# Reading a nanobody interface on an ETS domain

The target, from an ETS domain-containing protein of Endopterygota: MPASDITSGSGQIQLWQFLLELLSDSTNATCITWEGTNGEFKLTDPDEVARRWGERKSKPNMNYDKLSRALR

The starting nanobody (VHH): QVKLQESGGGLVQPGESLTLSCAVSVRDFSEYDLGWYRQAPGKQREMVASISDSGRTKYLDSVKGRFTVSRDNTKNTVKLQMNSLKPEDTAIYYCNADRAVPGDMEDYWGQGTQVTVSS

This is the structural model for those sequences.
């Protein structure tokens, strides 16, 4: 096991992997959903996606302003 | 090359205090959110204290009132004052710095410092 991280959810998950994880479950359409035919997506509830990302990474200061910066 | 270096860990008795410090070698230190995390053997890593780029602090419920996080943007350091230490505070403590930039999430970790509170 890595000395710095033993979590089974992988505390090292990358943002793109997390978004794909959310998108793979259609019950998350209330906050994120596929749009169009070219692998595009939209955040139907941007603040909720940011909250979930912060929770997943144990980053209590995450918000949409910061998330959107990373998505550019 | 980014480096986070923790110091101040050690062996103490219950009720004693320790101050952890972390030197963070980044450009634009003031733009980073900073945090202290801990991991005890056989347990998941947990957030202990955080201090945002604007200075807002957050704490794990079990340490509120005993621990205080602070940052010094002129020295590029973040500190954790740990008072009234208990055996359940025994863990490796890690310093963390993170910042969102265009196209990426920077997320840097130190190697950790051991804190042991004897029974």
């Amino acid at each position: 096991m890595p000395a710095s991280d033993i979590t089974s959810g992988s505390g090292q998950i990358q943002l793109w992997q997390f978004l794909l994880e959310l998108l793979s479950d259609s019950t998350n359409a209330t906050c994120i959903t596929w749009e169009g035919t070219n692998g595009e997506f939209k955040l139907t509830d941007p603040d909720e996606v940011a909250r979930r990302w912060g929770e997943r990474k144990s980053k209590p200061n995450m918000n949409y302003d910061k998330l959107s910066r990373a998505l550019r | 090359q980014v480096k986070l270096q923790e110091s101040g860990g050690g062996l103490v008795q219950p009720g004693e205090s320790l101050t952890l410090s972390c030197a963070v070698s980044v450009r634009d230190f003031s733009e980073y959110d900073l945090g202290w995390y801990r991991q005890a053997p056989g347990k998941q890593r947990e957030m202990v204290a955080s201090i945002s780029d604007s200075g807002r602090t957050k704490y794990l419920d079990s340490v509120k009132g005993r621990f205080t996080v602070s940052r010094d943007n002129t020295k590029n350091t973040v500190k954790l004052q740990m008072n009234s230490l208990k055996p359940e505070d025994t863990a490796i403590y890690y310093c963390n710095a993170d910042r969102a930039v265009p196209g990426d999430m920077e997320d840097y970790w130190g190697q950790g410092t051991q804190v042991t509170v004897s029974s």

The site spans a target loop from Ser58 to Met62, helical residues including Trp53, Lys57, Lys66 and Ala70, and the N-terminal stretch. Numbering is sequential along each chain, with no antibody scheme applied. Structures and binding changes alike are computed, not measured.

Each trial mutates the incumbent, the best nanobody so far. Residues are the binder's unless marked as the target's.

## CDR3 and the target's lysines

Problem: What do N96L and V101A do in CDR3?

Solution: The pair is far inferior by the score. Asn96 hydrogen-bonds to target Lys59, which leucine's side chain cannot do, while Val101 only grazes target Arg69 and Ala70. The variant has no reliable pose, so blaming the hydrogen bond is an inference.

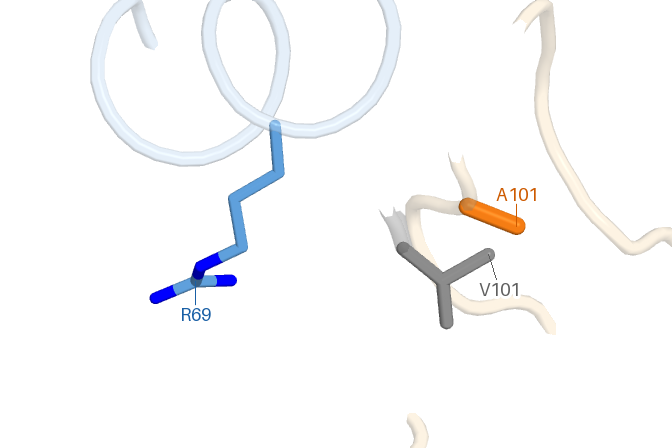
V101A near target Arg69, with the old side chain gray, the new one orange and the target blue. Here and below, any dashes link polar atoms that lie close in one sampled model; a bond that most other predictions lack is treated as absent in the text.

Problem: How do D104E and D107Q fare in the same loop?

Solution: They are predicted to be very damaging. Asp104 hardly meets the target, but Asp107 forms salt bridges with target Lys57 and Lys59. Neutral glutamine gives up that charge pairing, perhaps explaining why no convincing complex emerges.

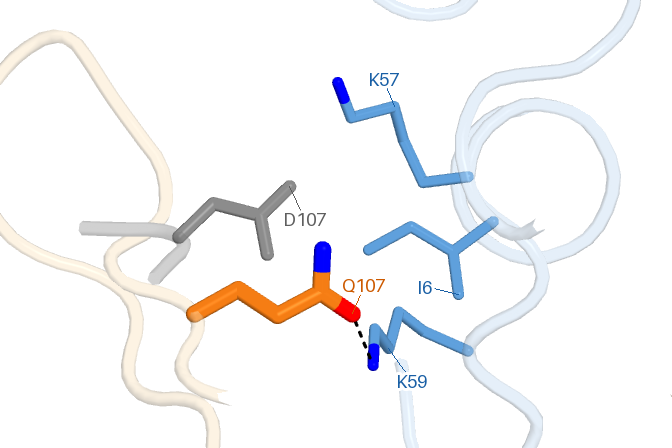
D107Q with target Ile6, Lys57 and Lys59.

## Around the target's Pro60 and Lys66

Problem: What happens with R56G and K58L in CDR2?

Solution: They are predicted to be tolerated, scoring about level, and the incumbent stays. Arg56 only brushes target Asn61, and glycine makes no steady contact. Leu58 still packs against target Pro60 but lacks lysine's hydrogen bond to its backbone, suggesting that bond is dispensable. Elsewhere, Trp109 gains contact with target Ala3.

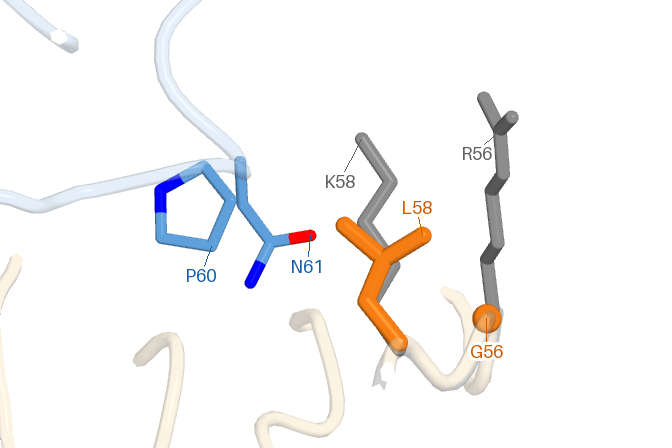
K58L and R56G beside target Pro60 and Asn61.

Problem: What follows from D33L in CDR1 with A100W in CDR3?

Solution: Affinity is expected to fall sharply. Asp33 rests on target Asn61 and pairs with target Lys66, which Ala100 also touches. Losing the charge or adding a rigid ring could explain the uncertain pose.

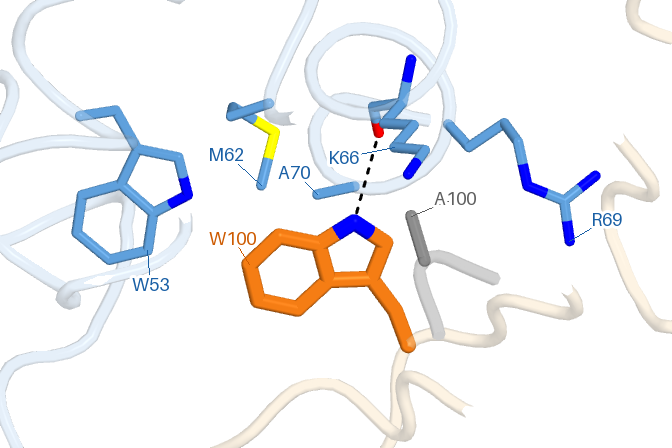
A100W among target Trp53, Met62, Lys66 and Ala70.

Problem: How does CDR3 respond to G103A and M105G?

Solution: The result is far inferior by the score. Gly103 makes backbone hydrogen bonds with target Ala70 and Arg72, and Met105 packs against target Trp53, Met62, Leu67 and Ala70. Glycine at 105 strips away that hydrophobic side chain, a plausible reason the variant finds no dependable pose.

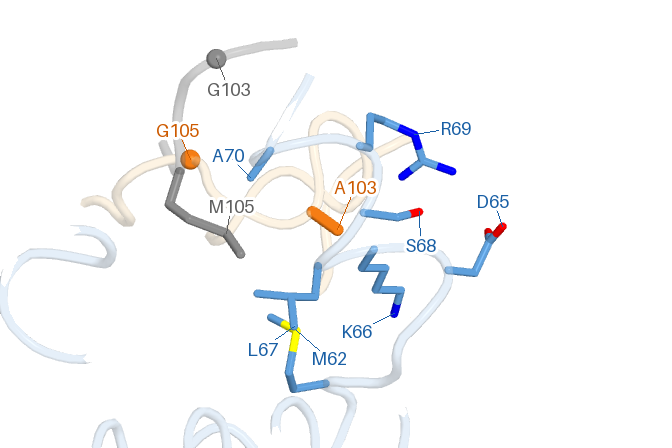
M105G and G103A laid onto the earlier pose, near target Met62, Leu67 and Ala70.

Problem: What about D98L and A100S, also in CDR3?

Solution: These are expected to reduce affinity. Leu98 still packs on target Lys59 but loses aspartate's salt bridge. Ser100 keeps contact with target Lys66, hydrogen-bonds to its backbone and reaches target Arg69. The pose shifts, parting Asp33 from target Asn61 and Met105 from target Leu67. The gains apparently fail to cover the losses.

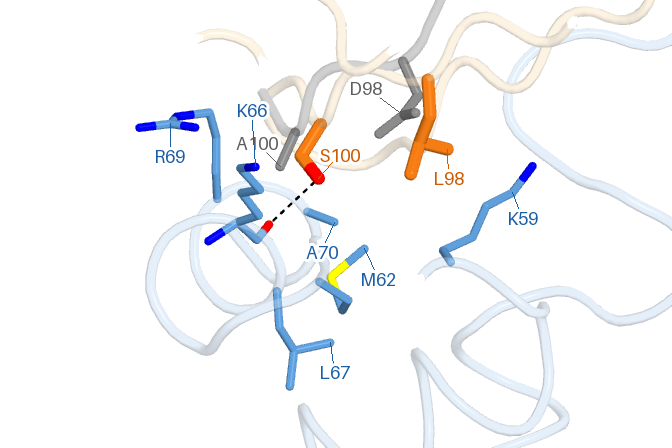
A100S and D98L with target Lys59, Lys66 and Arg69.

Problem: Where do K58R and A100G lead?

Solution: They are predicted to be highly damaging. Arginine keeps the charge beside target Pro60 but changes the shape, while glycine removes the methyl group touching target Lys66 and may loosen CDR3. With no credible pose, the cause stays open.

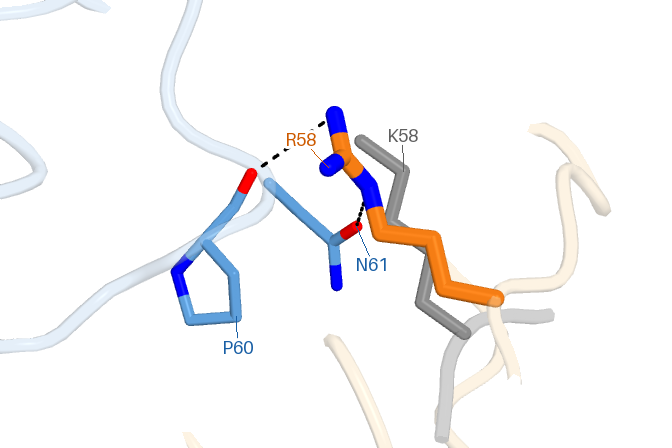
K58R next to target Pro60 and Asn61.

## The CDR3 tip and neighboring loops

Problem: What comes of S50D in CDR2 with G103A?

Solution: A large drop in affinity is expected, and placement becomes uncertain. Ser50 lies lightly against target Pro60 and Asn61, where a charge may fit poorly. Alanine could also disturb Gly103's backbone bonding, but neither effect is isolated.

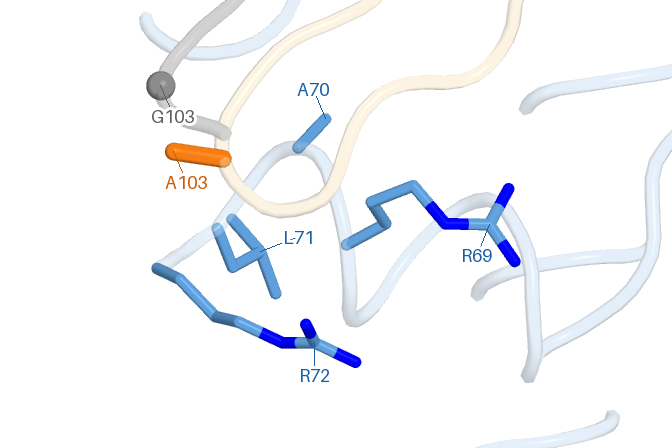
G103A laid onto the earlier pose, by target Ala70 and Arg72.

Problem: What do the tyrosines of D33Y and A100Y bring?

Solution: By the score, this variant is far inferior, and its pose is unresolved. As in trial 4, the salt bridge from Asp33 to target Lys66 is sacrificed and a ring replaces Ala100, so the same explanations remain entangled.

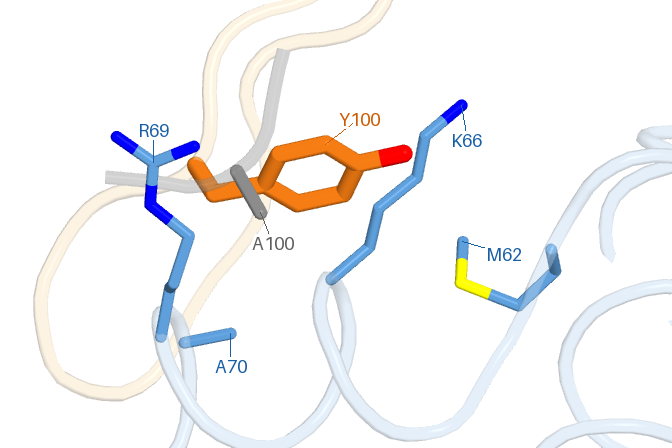
A100Y amid target Met62, Lys66, Arg69 and Ala70.

Problem: How do D53K in CDR2 and G103P play out?

Solution: The prediction is severely damaging, with no trustworthy pose. Asp53 sits at the fringe of target Lys66, which lysine might repel. Proline at 103 restricts the backbone and lacks an amide hydrogen, potentially upsetting the bonds to target Ala70 and Arg72.

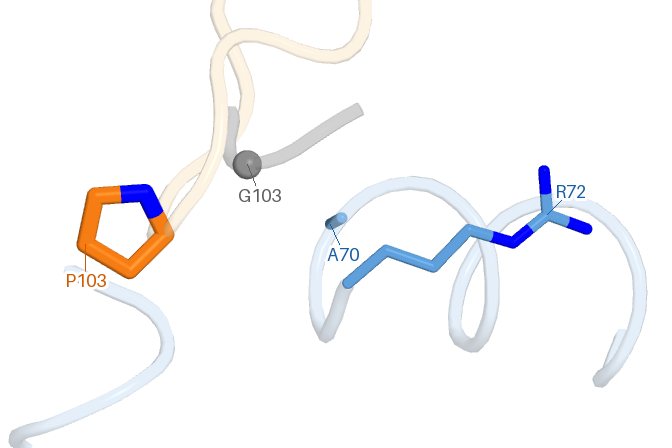
G103P beside target Ala70 and Arg72.

Problem: What is the effect of K58Y with G103S?

Solution: Together they are expected to reduce affinity greatly. Tyrosine puts a ring where lysine meets target Pro60, and serine adds a side chain where glycine bonds to the target backbone. No firm pose shows which matters.

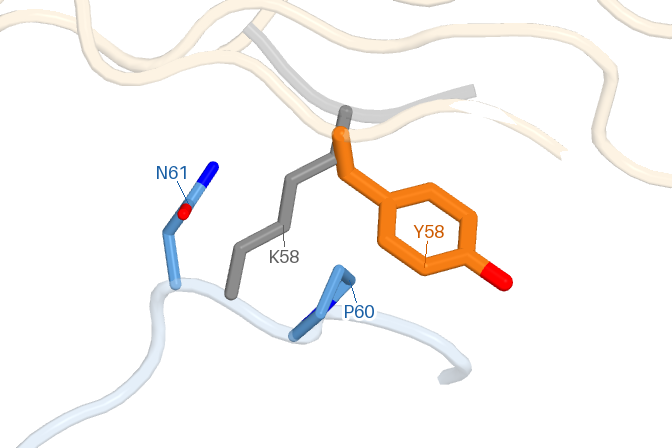
K58Y with target Pro60 and Asn61.

Problem: How do N96F and P102I affect CDR3?

Solution: They are predicted to be very damaging, leaving the pose in doubt. Like leucine earlier, phenylalanine forfeits Asn96's hydrogen bond to target Lys59. Pro102 only skims target Arg69, Ala70 and Arg72, though it may shape the loop.

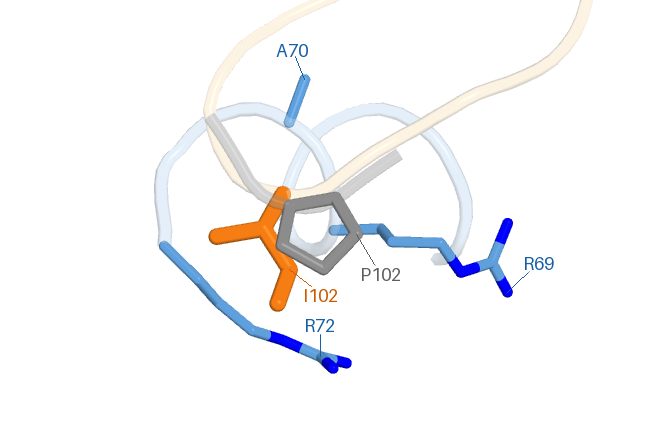
P102I laid onto the earlier pose, near target Arg69, Ala70 and Arg72.

## CDR2 and the target's Lys59

Problem: What results from D53T and D98N?

Solution: The design is far inferior by the score and cannot be placed reliably. Both mutations remove acids near target lysines. Asparagine resembles Asp98 in shape but cannot form its salt bridge with target Lys59, suggesting that charge matters.

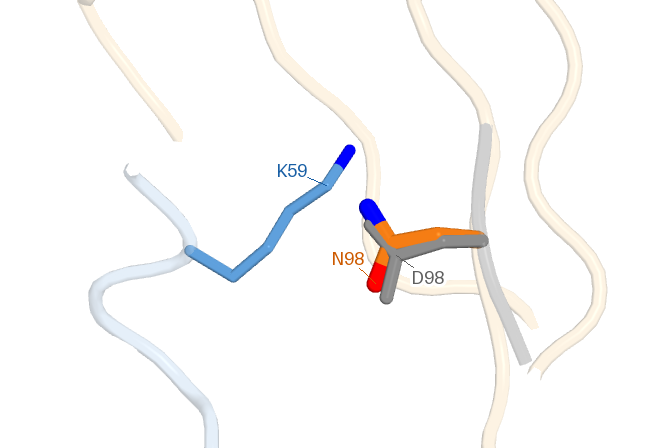
D98N laid onto the earlier pose, facing target Lys59.

Problem: And what of S52T with D98E?

Solution: Expected affinity drops steeply. Glutamate retains the charge for target Lys59 but is longer, while threonine adds a branch where Ser52 packs against target Asn61. Tight geometry at either spot could account for the unsettled pose.

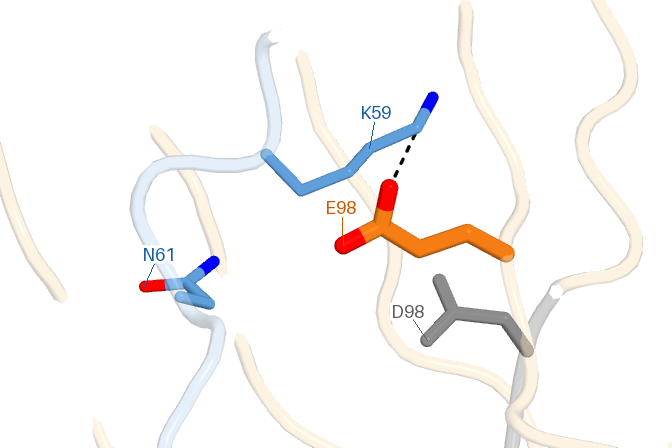
D98E with target Lys59 and Asn61.

Problem: What happens under S52R and P102F?

Solution: This pair is predicted to be highly damaging. Arginine may crowd target Asn61, where little Ser52 fits, and phenylalanine removes proline's constraint on CDR3. Without a clear pose, both ideas are tentative.

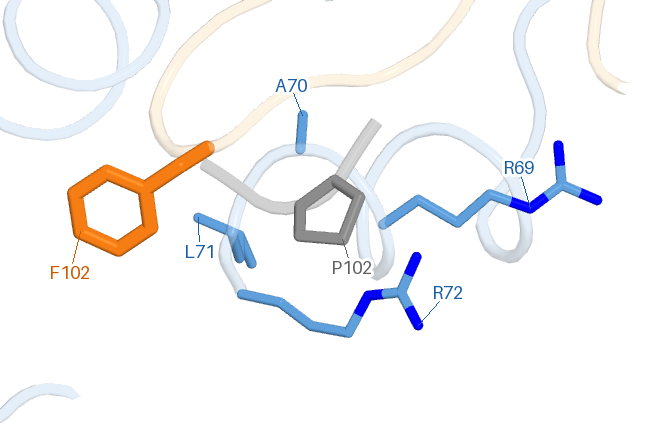
P102F near target Arg69, Ala70 and Arg72.

## The target's helical face

Problem: How do K58T and A100R compare with the incumbent?

Solution: They are far inferior by the score, with no secure pose. Threonine shortens the reach toward target Pro60, and arginine brings positive charge close to target Lys66 and Arg69, possibly causing repulsion.

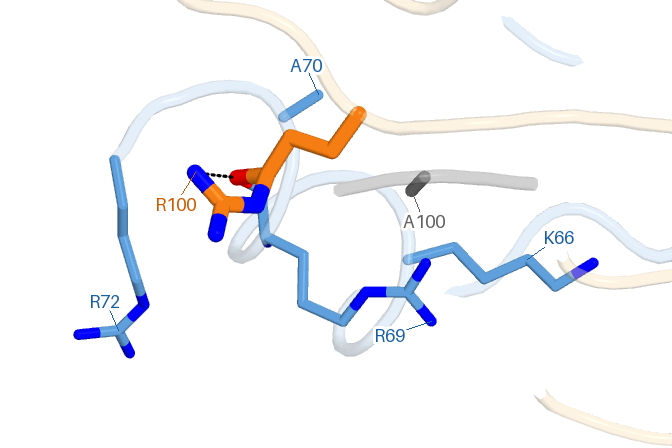
A100R among target Lys66, Arg69, Ala70 and Arg72.

Problem: What do A100M and G103S do in CDR3?

Solution: They are predicted to be advantageous, and the variant becomes the incumbent. Where alanine touched only target Lys66, Met100 also packs against target Trp53, Met62 and Leu67. Its flexible, nonpolar chain plausibly suits this patch. Ser103 retains the backbone bond to target Ala70 but loses that to target Arg72.

Met105 leaves target Met62, Leu67 and Ala70 and picks up target Lys57, while Arg45 and Tyr94 meet target Ile6. The gain belongs to the pair, though it shows that serine at 103 need not be harmful, despite trial 11.

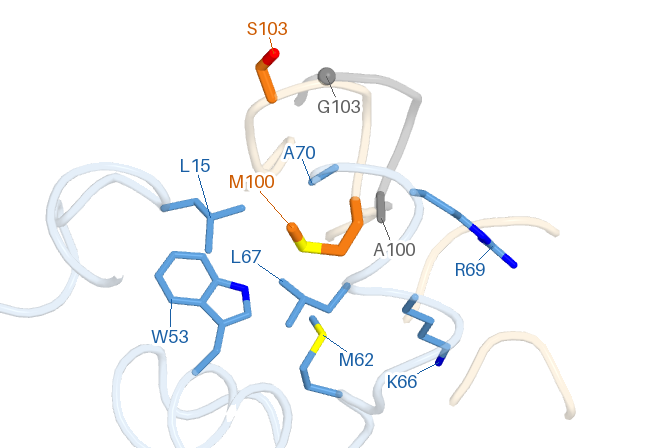
A100M and G103S with target Trp53, Met62, Lys66, Leu67 and Ala70.

Problem: What do I51H in CDR2 and D104M add?

Solution: They are expected to enhance affinity and join the incumbent. Like their predecessors, His51 only grazes target Asn61 and Met104 only grazes target Ala70. Arg45 loses its packing on target Ile6. These contacts do not explain the improvement.

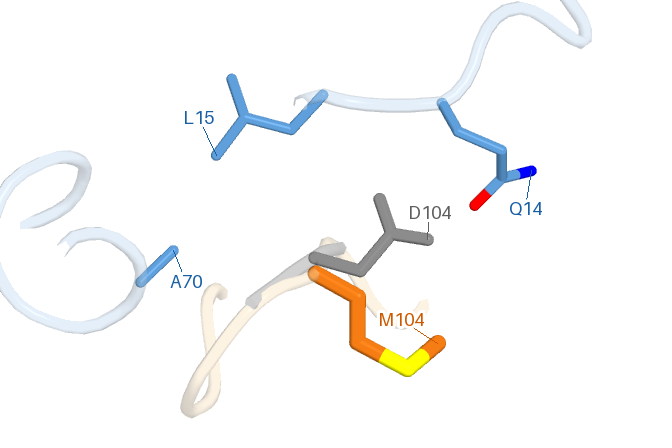
D104M near target Gln14, Leu15 and Ala70.

## The whole interface

The best design carries I51H, A100M, G103S and D104M. It is far superior to the start by the score, with a confidently predicted interface.

Its sequence: QVKLQESGGGLVQPGESLTLSCAVSVRDFSEYDLGWYRQAPGKQREMVASHSDSGRTKYLDSVKGRFTVSRDNTKNTVKLQMNSLKPEDTAIYYCNADRMVPSMMEDYWGQGTQVTVSS

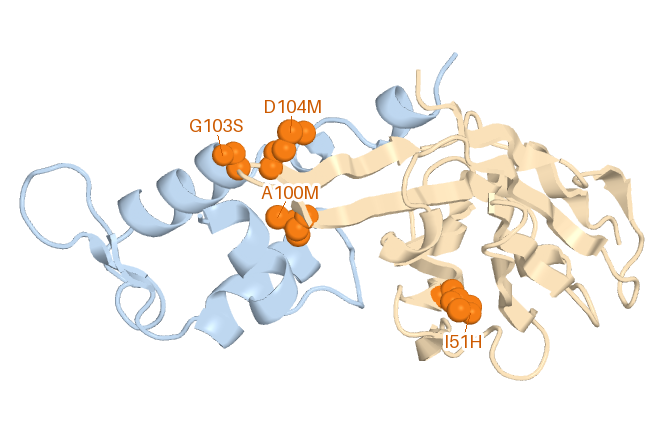
The final complex, with the target pale blue, the binder pale orange and the changed side chains as orange spheres.

The predictions favor acids facing the target's lysines: Asp33 and Asp53 at Lys66, Asp98 at Lys59, and Asp107 at Lys57 and Lys59. Polar Asn96 also bonds to target Lys59. Along the target loop, Tyr37 holds Ser58, Met47 and Lys58 meet Pro60, and small Ser50 and Ser52 engage Asn61.

They also favor flexible hydrophobic side chains, with Met100 against target Trp53, Met62, Lys66 and Leu67, and Met105 against target Trp53, Lys57 and Lys59. Glycine or serine at 103 supports the backbone bond to target Ala70.

Since every trial paired its mutations, the warnings are provisional. The predictions argue against neutralizing those acids, making 96 hydrophobic, enlarging 52, stripping the side chain from 105, or placing rings or positive charge at 100.